Biochemist: How does a small protein grip a surface where greasy side chains lie among serines and charges, spread over helices and a strand edge? The target is cytosolic fructose-1,6-bisphosphatase from Stramenopiles.

Target sequence: MATERNADLSVLFSSIELACKVIASSVRRAGLTGLYGLDGSENATGDQVKKLDVLANDVFINALKFSTKIEVMVSEEEVEPVCVENDSSGTKYCIAFDPLDGLSNIDCNVSTGTIFGIYHREAAQPGGFKDILQPGRDLVAAGYCMYGSSTQLVLTWGKGVHCFTLDPTIGAFILSHKDMRIPENPKTIYSCNEGNYAHWDKASKAFVDECKNKPTPYNARYVGSMVSDIHRTILYGGIYLYPGSDKSKDGKLRLLYEGNPMSFIMEQAGGASTTGTERVLDLCPTHIHQRSPIFLGCKRDVQRVIELYKQHGQN

Starting minibinder: MTFKELKEKAEKSPNGFTLLHFVIVEFRDDEPEEGDKVYKEVKEFLKKQHDYFVKKFGLDEETQKEIRN

A model of the two together, with the target as the first chain:
Amino acid sequence: MATERNADLSVLFSSIELACKVIASSVRRAGLTGLYGLDGSENATGDQVKKLDVLANDVFINALKFSTKIEVMVSEEEVEPVCVENDSSGTKYCIAFDPLDGLSNIDCNVSTGTIFGIYHREAAQPGGFKDILQPGRDLVAAGYCMYGSSTQLVLTWGKGVHCFTLDPTIGAFILSHKDMRIPENPKTIYSCNEGNYAHWDKASKAFVDECKNKPTPYNARYVGSMVSDIHRTILYGGIYLYPGSDKSKDGKLRLLYEGNPMSFIMEQAGGASTTGTERVLDLCPTHIHQRSPIFLGCKRDVQRVIELYKQHGQN
Amino acid sequence: MTFKELKEKAEKSPNGFTLLHFVIVEFRDDEPEEGDKVYKEVKEFLKKQHDYFVKKFGLDEETQKEIRN
Repeated sequence: MATERNADLSVLFSSIELACKVIASSVRRAGLTGLYGLDGSENATGDQVKKLDVLANDVFINALKFSTKIEVMVSEEEVEPVCVENDSSGTKYCIAFDPLDGLSNIDCNVSTGTIFGIYHREAAQPGGFKDILQPGRDLVAAGYCMYGSSTQLVLTWGKGVHCFTLDPTIGAFILSHKDMRIPENPKTIYSCNEGNYAHWDKASKAFVDECKNKPTPYNARYVGSMVSDIHRTILYGGIYLYPGSDKSKDGKLRLLYEGNPMSFIMEQAGGASTTGTERVLDLCPTHIHQRSPIFLGCKRDVQRVIELYKQHGQN
Repeated sequence: MTFKELKEKAEKSPNGFTLLHFVIVEFRDDEPEEGDKVYKEVKEFLKKQHDYFVKKFGLDEETQKEIRN
């Protein structure tokens, strides 16, 4: 029944919200580790001190288990899927998530984030982790939480993209931007790690070369925080890219818990996402940790990448 | 605040709602009394979950203030 399904999603989103608030508190205090926090220890021996990525993963898994709505979990921090059987009635889901993306940014105080994608669990087959190996176009919901100067949770369930800002004084995410979309006149910004340029294929090099050599060149913006660079791309337009290279043909980004959630959000915001040769959301995943080249942003720029791949091939 | 009052407020100015309020408004556009029921049920569930988390993770009082809803 639609009412029961909506209650199930409301429980699930609220459980994710709780996890993100706990993670946000821990990230905010990262420079004070050992004085306060979620590690449960104050002593100098460090017996209970967990690294932030381990803690974030534990927080997320426990919130999702307690929700009773998730039966299959894939985490960036877990080699194997986590499968949970529940006797509760109602709609069941699978979730793929990266509980703390950009951990290396903690030491230099650059934003980190949580990224997640949620699928309906179609079959009532016990223990079947393959139920999560769905194309991204079948996502029921996706989101990210950006742990920056403000903590912002961006969420979609297929009816627009909505941004909530954490007010820690009341312990709540507050809607700050309903129906967030790429502007009709998107800015000309490209975003990538150009340190890898020499290793890119011809199409990726050509795209970035074009951005630089236009009569009015694109601006380069690359914070090195996936959630931050993509959040800006939704707000201003432009393109974010992590191409394949001669050292890593499938690139760096993980399909299930980075590429697909962000591509779904981008398309819901009026943008597009490609591998260069395929729509990202049409990829059929065969492995839970598989990688994919990703080019996402406003339709203008993504379409140009597609054209260049037709001209140059994948090398 | 009732679901009907939330919908009327959201139609004028949707910014400022909590996540749970907004999700319910967007999911419950056809049944005002059902929205109030779902909100109450989810809030009761969340209280149990928060209590569990405080114990499970040993959350200090400062963290508890930051997540209380």

Structural biologist: It has to cover the nonpolar patches while giving polar groups partners in place of water. All structures here are computed, so every effect on binding is a prediction, not a measurement.

Biochemist: What does F57L do to the binder?

Structural biologist: It is predicted to be harmful. Phe57, in the binder's third helix, lies against the target's Asp58, Val59 and Asn62. Leucine reaches only Val59, probably being too small to span the patch. The starting design remains the incumbent, our best so far.

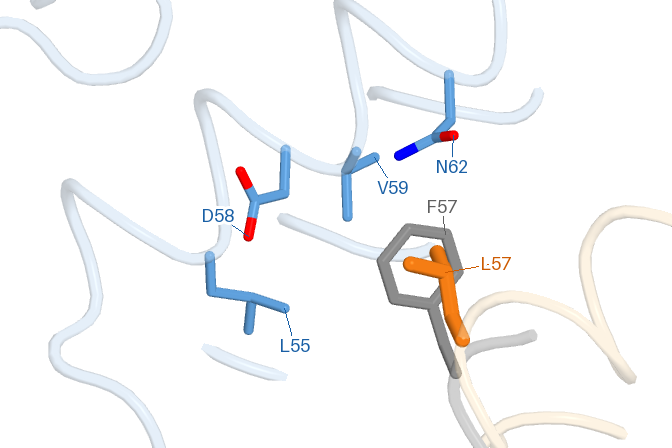
F57L beside target Asp58, Val59 and Asn62, with the old side chain gray, the new one orange and target residues blue. These views use one predicted model apiece and draw its polar contacts as dashes; the text goes by what most predictions agree on, which may be fewer bonds.

Biochemist: And F45Y, in the same helix?

Structural biologist: A predicted loss, so it is dropped. Tyrosine keeps phenylalanine's contacts with target Val11, Phe66 and Ser67 and adds a hydrogen bond to Ser15. The contacts don't explain this, though burying a hydroxyl may cost more than the bond repays.

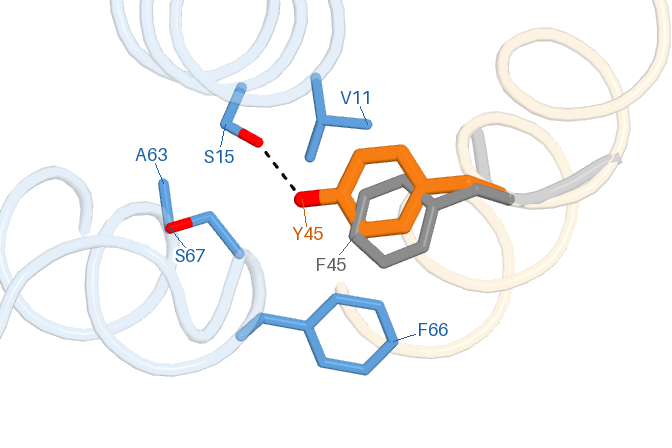
F45Y with target Val11, Ser15, Phe66 and Ser67.

Biochemist: What about E62Q, in the fourth helix?

Structural biologist: It is predicted to be neutral and isn't kept. Glutamate rests against target Arg29 without a salt bridge, and glutamine only grazes it, so the charge seems dispensable.

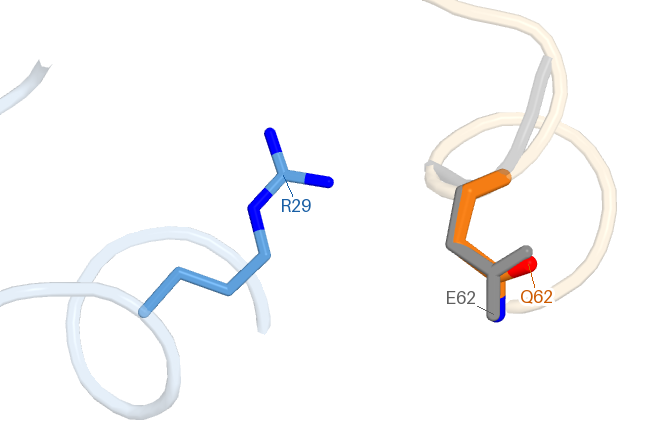
E62Q beside target Arg29.

Biochemist: How does F22M fare, in the second helix?

Structural biologist: The modelled interaction gets weaker, and phenylalanine stays. Methionine touches the same target residues: Trp157, His162, Phe164, Leu175 and Lys178. Its flexible chain may fit less snugly, and the binder's Glu26 also loses its salt bridge to Lys178.

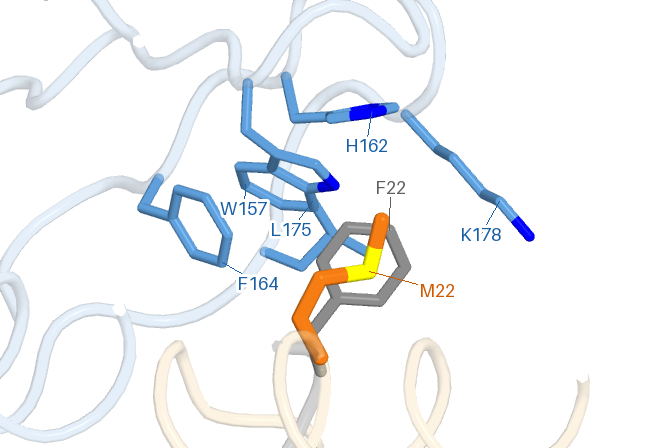
F22M among target Trp157, His162, Phe164, Leu175 and Lys178.

Biochemist: And the loop replacement G58S?

Structural biologist: It is predicted to be harmless but brings no gain, so the incumbent stands. Neither residue makes lasting contact with the target.

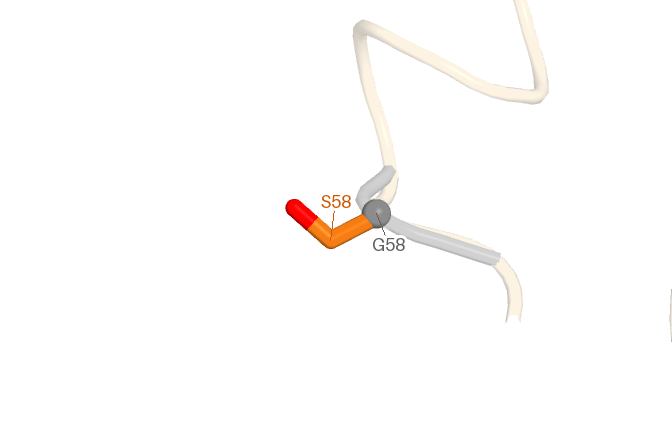
G58S, with no target residue near enough to draw.

Biochemist: What comes of L46K, in the third helix?

Structural biologist: A predicted gain, making this the new incumbent. Lysine keeps leucine's contact with target Ser14 and adds a salt bridge to Glu17. Its hydrocarbon stem can stand in for leucine while its tip pairs with the acid, which probably explains the benefit.

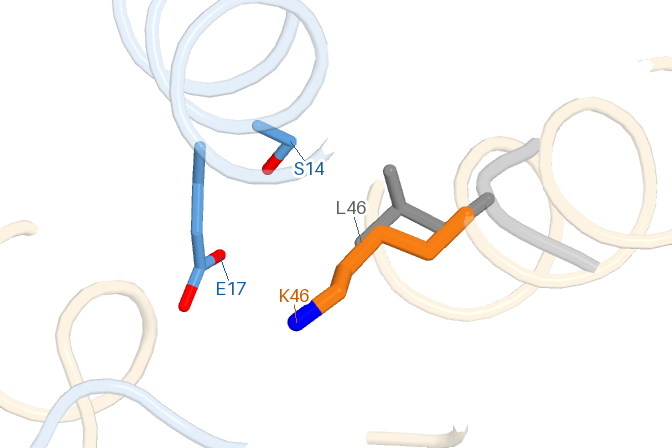
L46K with target Ser14 and Glu17.

Biochemist: What happens with E66Q, in the fourth helix?

Structural biologist: The modelled interaction is about unchanged, and glutamate stays. Glutamine preserves the hydrogen bond to target Ser25 but forfeits salt bridges to Arg28 and Arg29. Binder Glu26 loses its bridge to Lys178 too. Such pairs may be worth little where water competes for them.

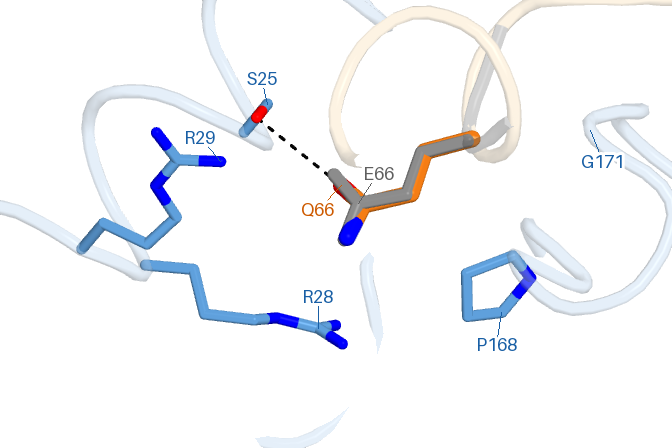
E66Q near target Ser25, Arg28 and Arg29.

Biochemist: And D30E, in a loop?

Structural biologist: This step is predicted to be neutral and isn't adopted. Both acids merely brush target Thr3, so the extra length finds no use.

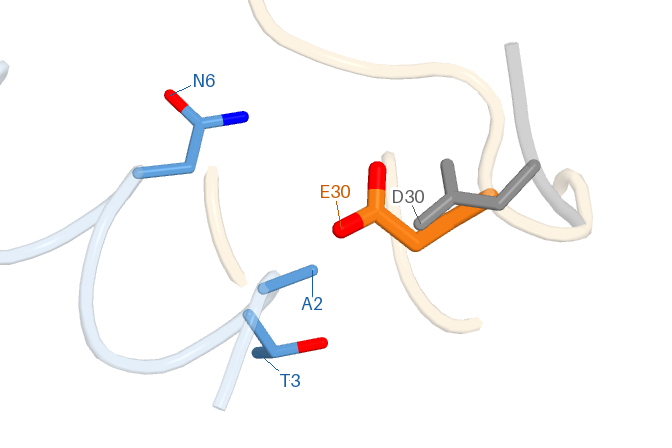
D30E near target Ala2, Thr3 and Asn6.

Biochemist: What about R28F, in that same binder loop?

Structural biologist: It is predicted to be beneficial and joins the incumbent. Arginine lies against target Thr3, whereas phenylalanine settles on Asn6 and Ala7, and binder Glu31 gains a hydrogen bond to Thr3. A flat ring plausibly covers this small-sided stretch of helix better than a mobile, charged chain.

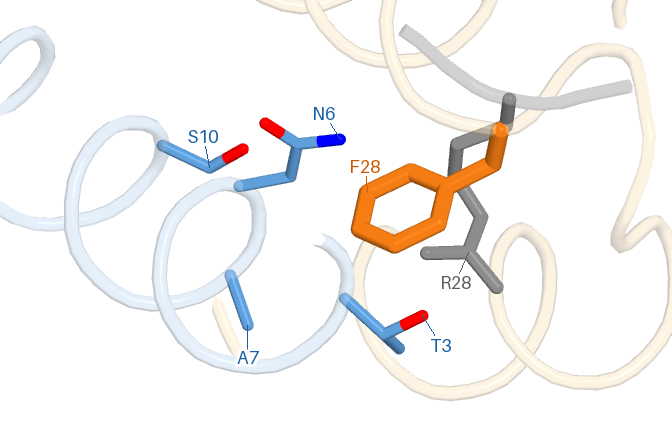
R28F with target Thr3, Asn6, Ala7 and Ser10.

Biochemist: What does V42A/F53L/D60W do?

Structural biologist: It brings a large predicted loss and is discarded. In the third helix, alanine gives up valine's contact with target Ser10. Phe53 touches target Leu18, Val22, Val59, Asn62 and Ala63, but leucine retains only Leu18. In the following loop, tryptophan trades a salt bridge to target Arg29 for contact with Arg29 and Tyr36. I suspect the lost ring, but no replacement is isolated.

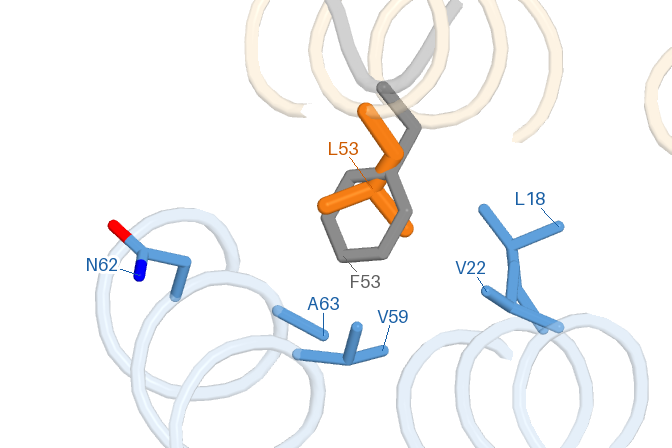
F53L among target Leu18, Val22, Val59, Asn62 and Ala63.

Biochemist: And F17L/F22L/E31K?

Structural biologist: The modelled interaction gets stronger, and all three are carried forward. Loop residue 17 keeps its backbone hydrogen bond to target Leu175. Leu22 still meets target Trp157, His162, Phe164 and Leu175, though not Lys178, and Lys31 hydrogen-bonds to Thr3 as glutamate does. Binder Asn15 gains contact with target Ser176. These modest changes neither explain the gain nor single out a cause.

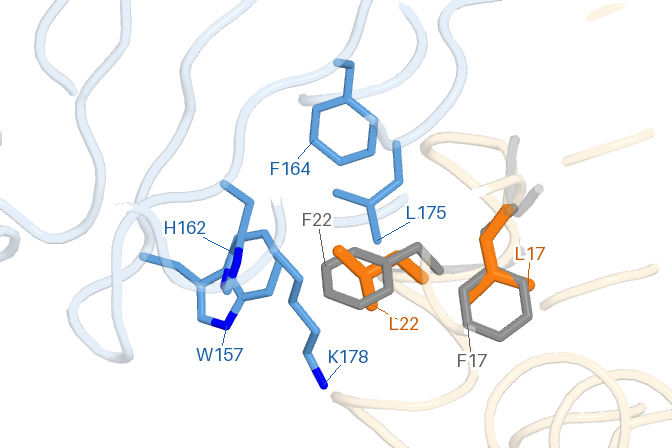
F22L and F17L near target Trp157, His162, Phe164, Leu175 and Lys178.

Biochemist: How about L22F/Q49L/H50Y?

Structural biologist: Together they are predicted to be neutral, so the incumbent holds. Phe22 regains target Lys178. In the third helix, Leu49 keeps glutamine's contacts but loses its hydrogen bonds to target Ser15 and the Ala63 backbone. Tyr50, like histidine, only skims Leu18. Gains and losses may cancel.

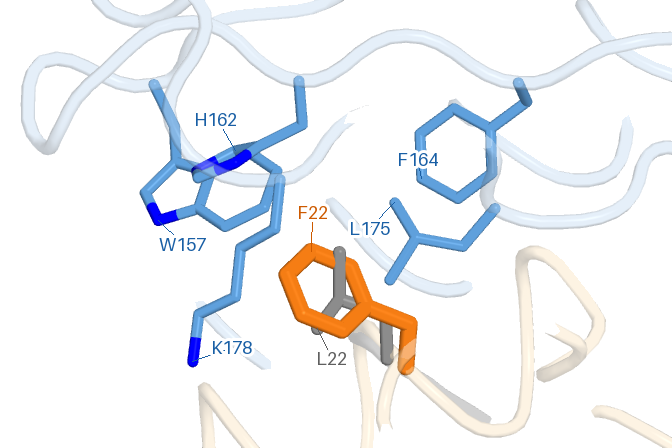
L22F among target Trp157, His162, Phe164, Leu175 and Lys178.

Biochemist: What follows from G16P/F28D/F57Y?

Structural biologist: The set is predicted to be strongly deleterious and is rejected. Proline, lacking an amide hydrogen, loses glycine's backbone bond to target Leu175, and binder Leu17 loses its own. Asp28 abandons target Asn6 and Ala7. Tyr57 hydrogen-bonds to target Asp58 and Asn62 but leaves Leu55. The binder also shifts on the target, making blame hard to assign.

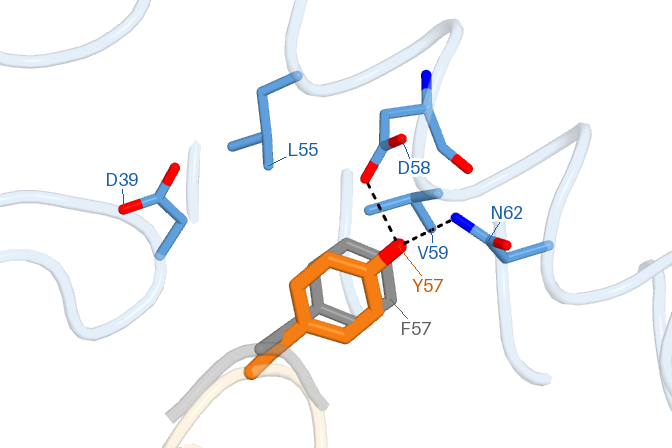
F57Y with target Leu55, Asp58, Val59 and Asn62.

Biochemist: And E26K/F27I/Q49K?

Structural biologist: The modelled interaction gets much weaker, so none is kept. In the second helix, Lys26 turns the salt bridge with target Lys178 into a meeting of like charges. Ile27 loses phenylalanine's contacts with target Leu9, Phe13 and Trp157, and its backbone bond to Asn6. Lys49 hydrogen-bonds to Ser14 instead of Ser15 and Ala63. Repulsion and lost packing could both contribute.

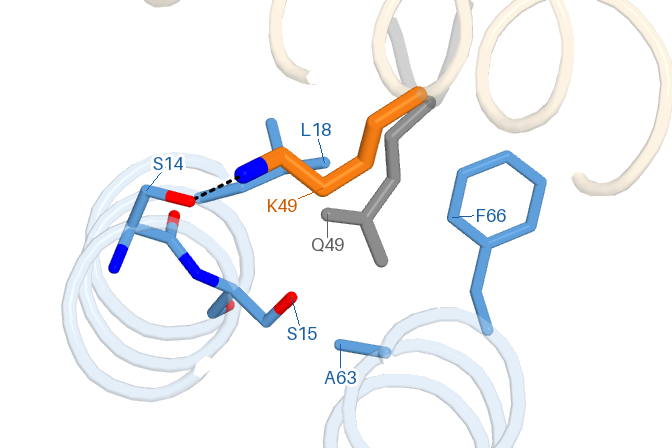
Q49K with target Ser14, Ser15, Leu18, Ala63 and Phe66.

Biochemist: What does D60E do?

Structural biologist: It is predicted to make no real difference, and aspartate stays. Glutamate loses the salt bridge to target Arg29, but binder Glu66 picks one up, perhaps compensating.

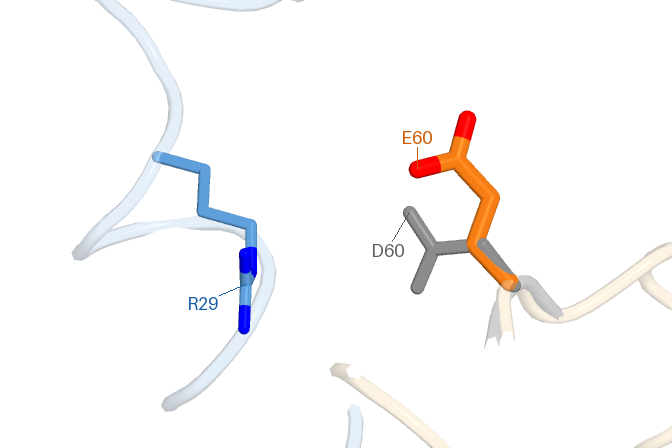
D60E beside target Arg29.

Biochemist: What about E26R/F28L/R68I?

Structural biologist: A large predicted loss, leaving the incumbent in place. Arg26 puts positive charge beside target Lys178, as lysine does. Leu28 touches Thr3 instead of Asn6 and Ala7. Near the binder's C-terminus, Ile68 loses arginine's hydrogen bond to the target's Thr169 backbone and hardly reaches Ile170. Any of these could matter.

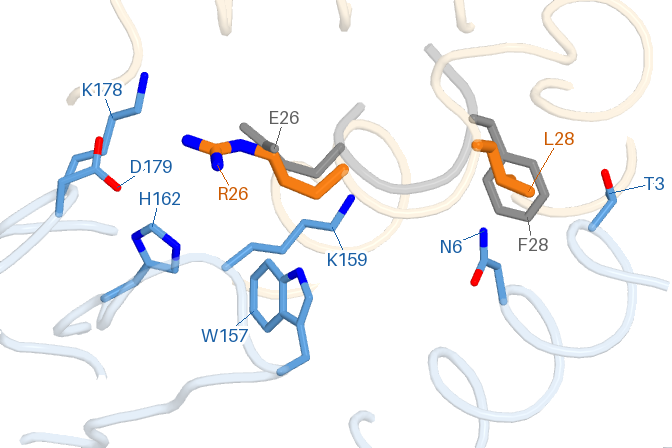
E26R and F28L near target Thr3, Asn6, Trp157 and Lys178.

Biochemist: And K48H, in the third helix?

Structural biologist: It is predicted to be neutral and isn't retained. Either side chain sits at the fringe, only just reaching target Phe66.

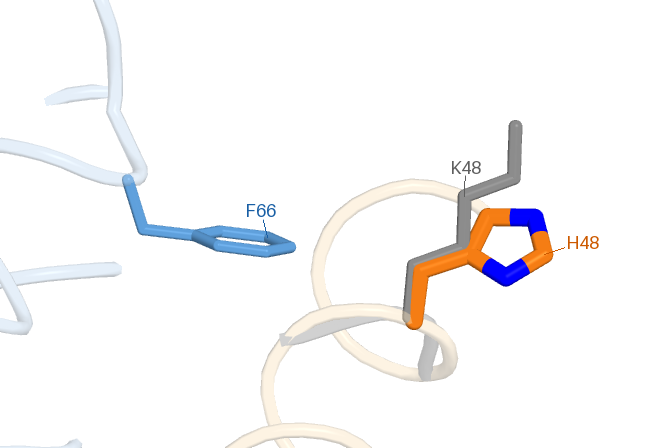
K48H near target Phe66.

Biochemist: Which design comes out best overall?

Structural biologist: The one carrying F17L/F22L/R28F/E31K/L46K. Its interface is confidently modelled, and it is predicted to be a large gain over the start.

Final minibinder: MTFKELKEKAEKSPNGLTLLHLVIVEFFDDKPEEGDKVYKEVKEFKKKQHDYFVKKFGLDEETQKEIRN

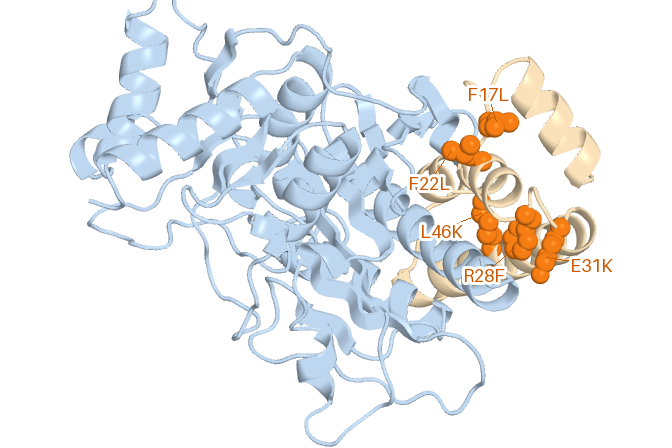
The final complex, with the target pale blue, the binder pale orange and side chains that differ from the start as orange spheres.

Biochemist: So what does this target want from a binder?

Structural biologist: The predictions favor phenylalanine at binder position 28, over target Asn6 and Ala7, and lysine at 46, paired with target Glu17. They favor keeping phenylalanine at 45 and 57, against the target helix bearing Val59 and Phe66. Single replacements support all of these.

Combined replacements give less certain support for broad rings at binder positions 27 and 53, leucine or phenylalanine at 22 against target Trp157 and Phe164, and glycine at 16 for backbone pairing with target Leu175. Binder positions 30, 48, 58 and 62 tolerate the changes tried, and the salt bridges to target Arg28 and Arg29 seem negotiable.

The predictions argue against methionine at binder position 22, tyrosine at 45 and leucine at 57. More tentatively, they disfavor shrinking the other interface rings, proline at 16, and positive charge at 26, facing target Lys178.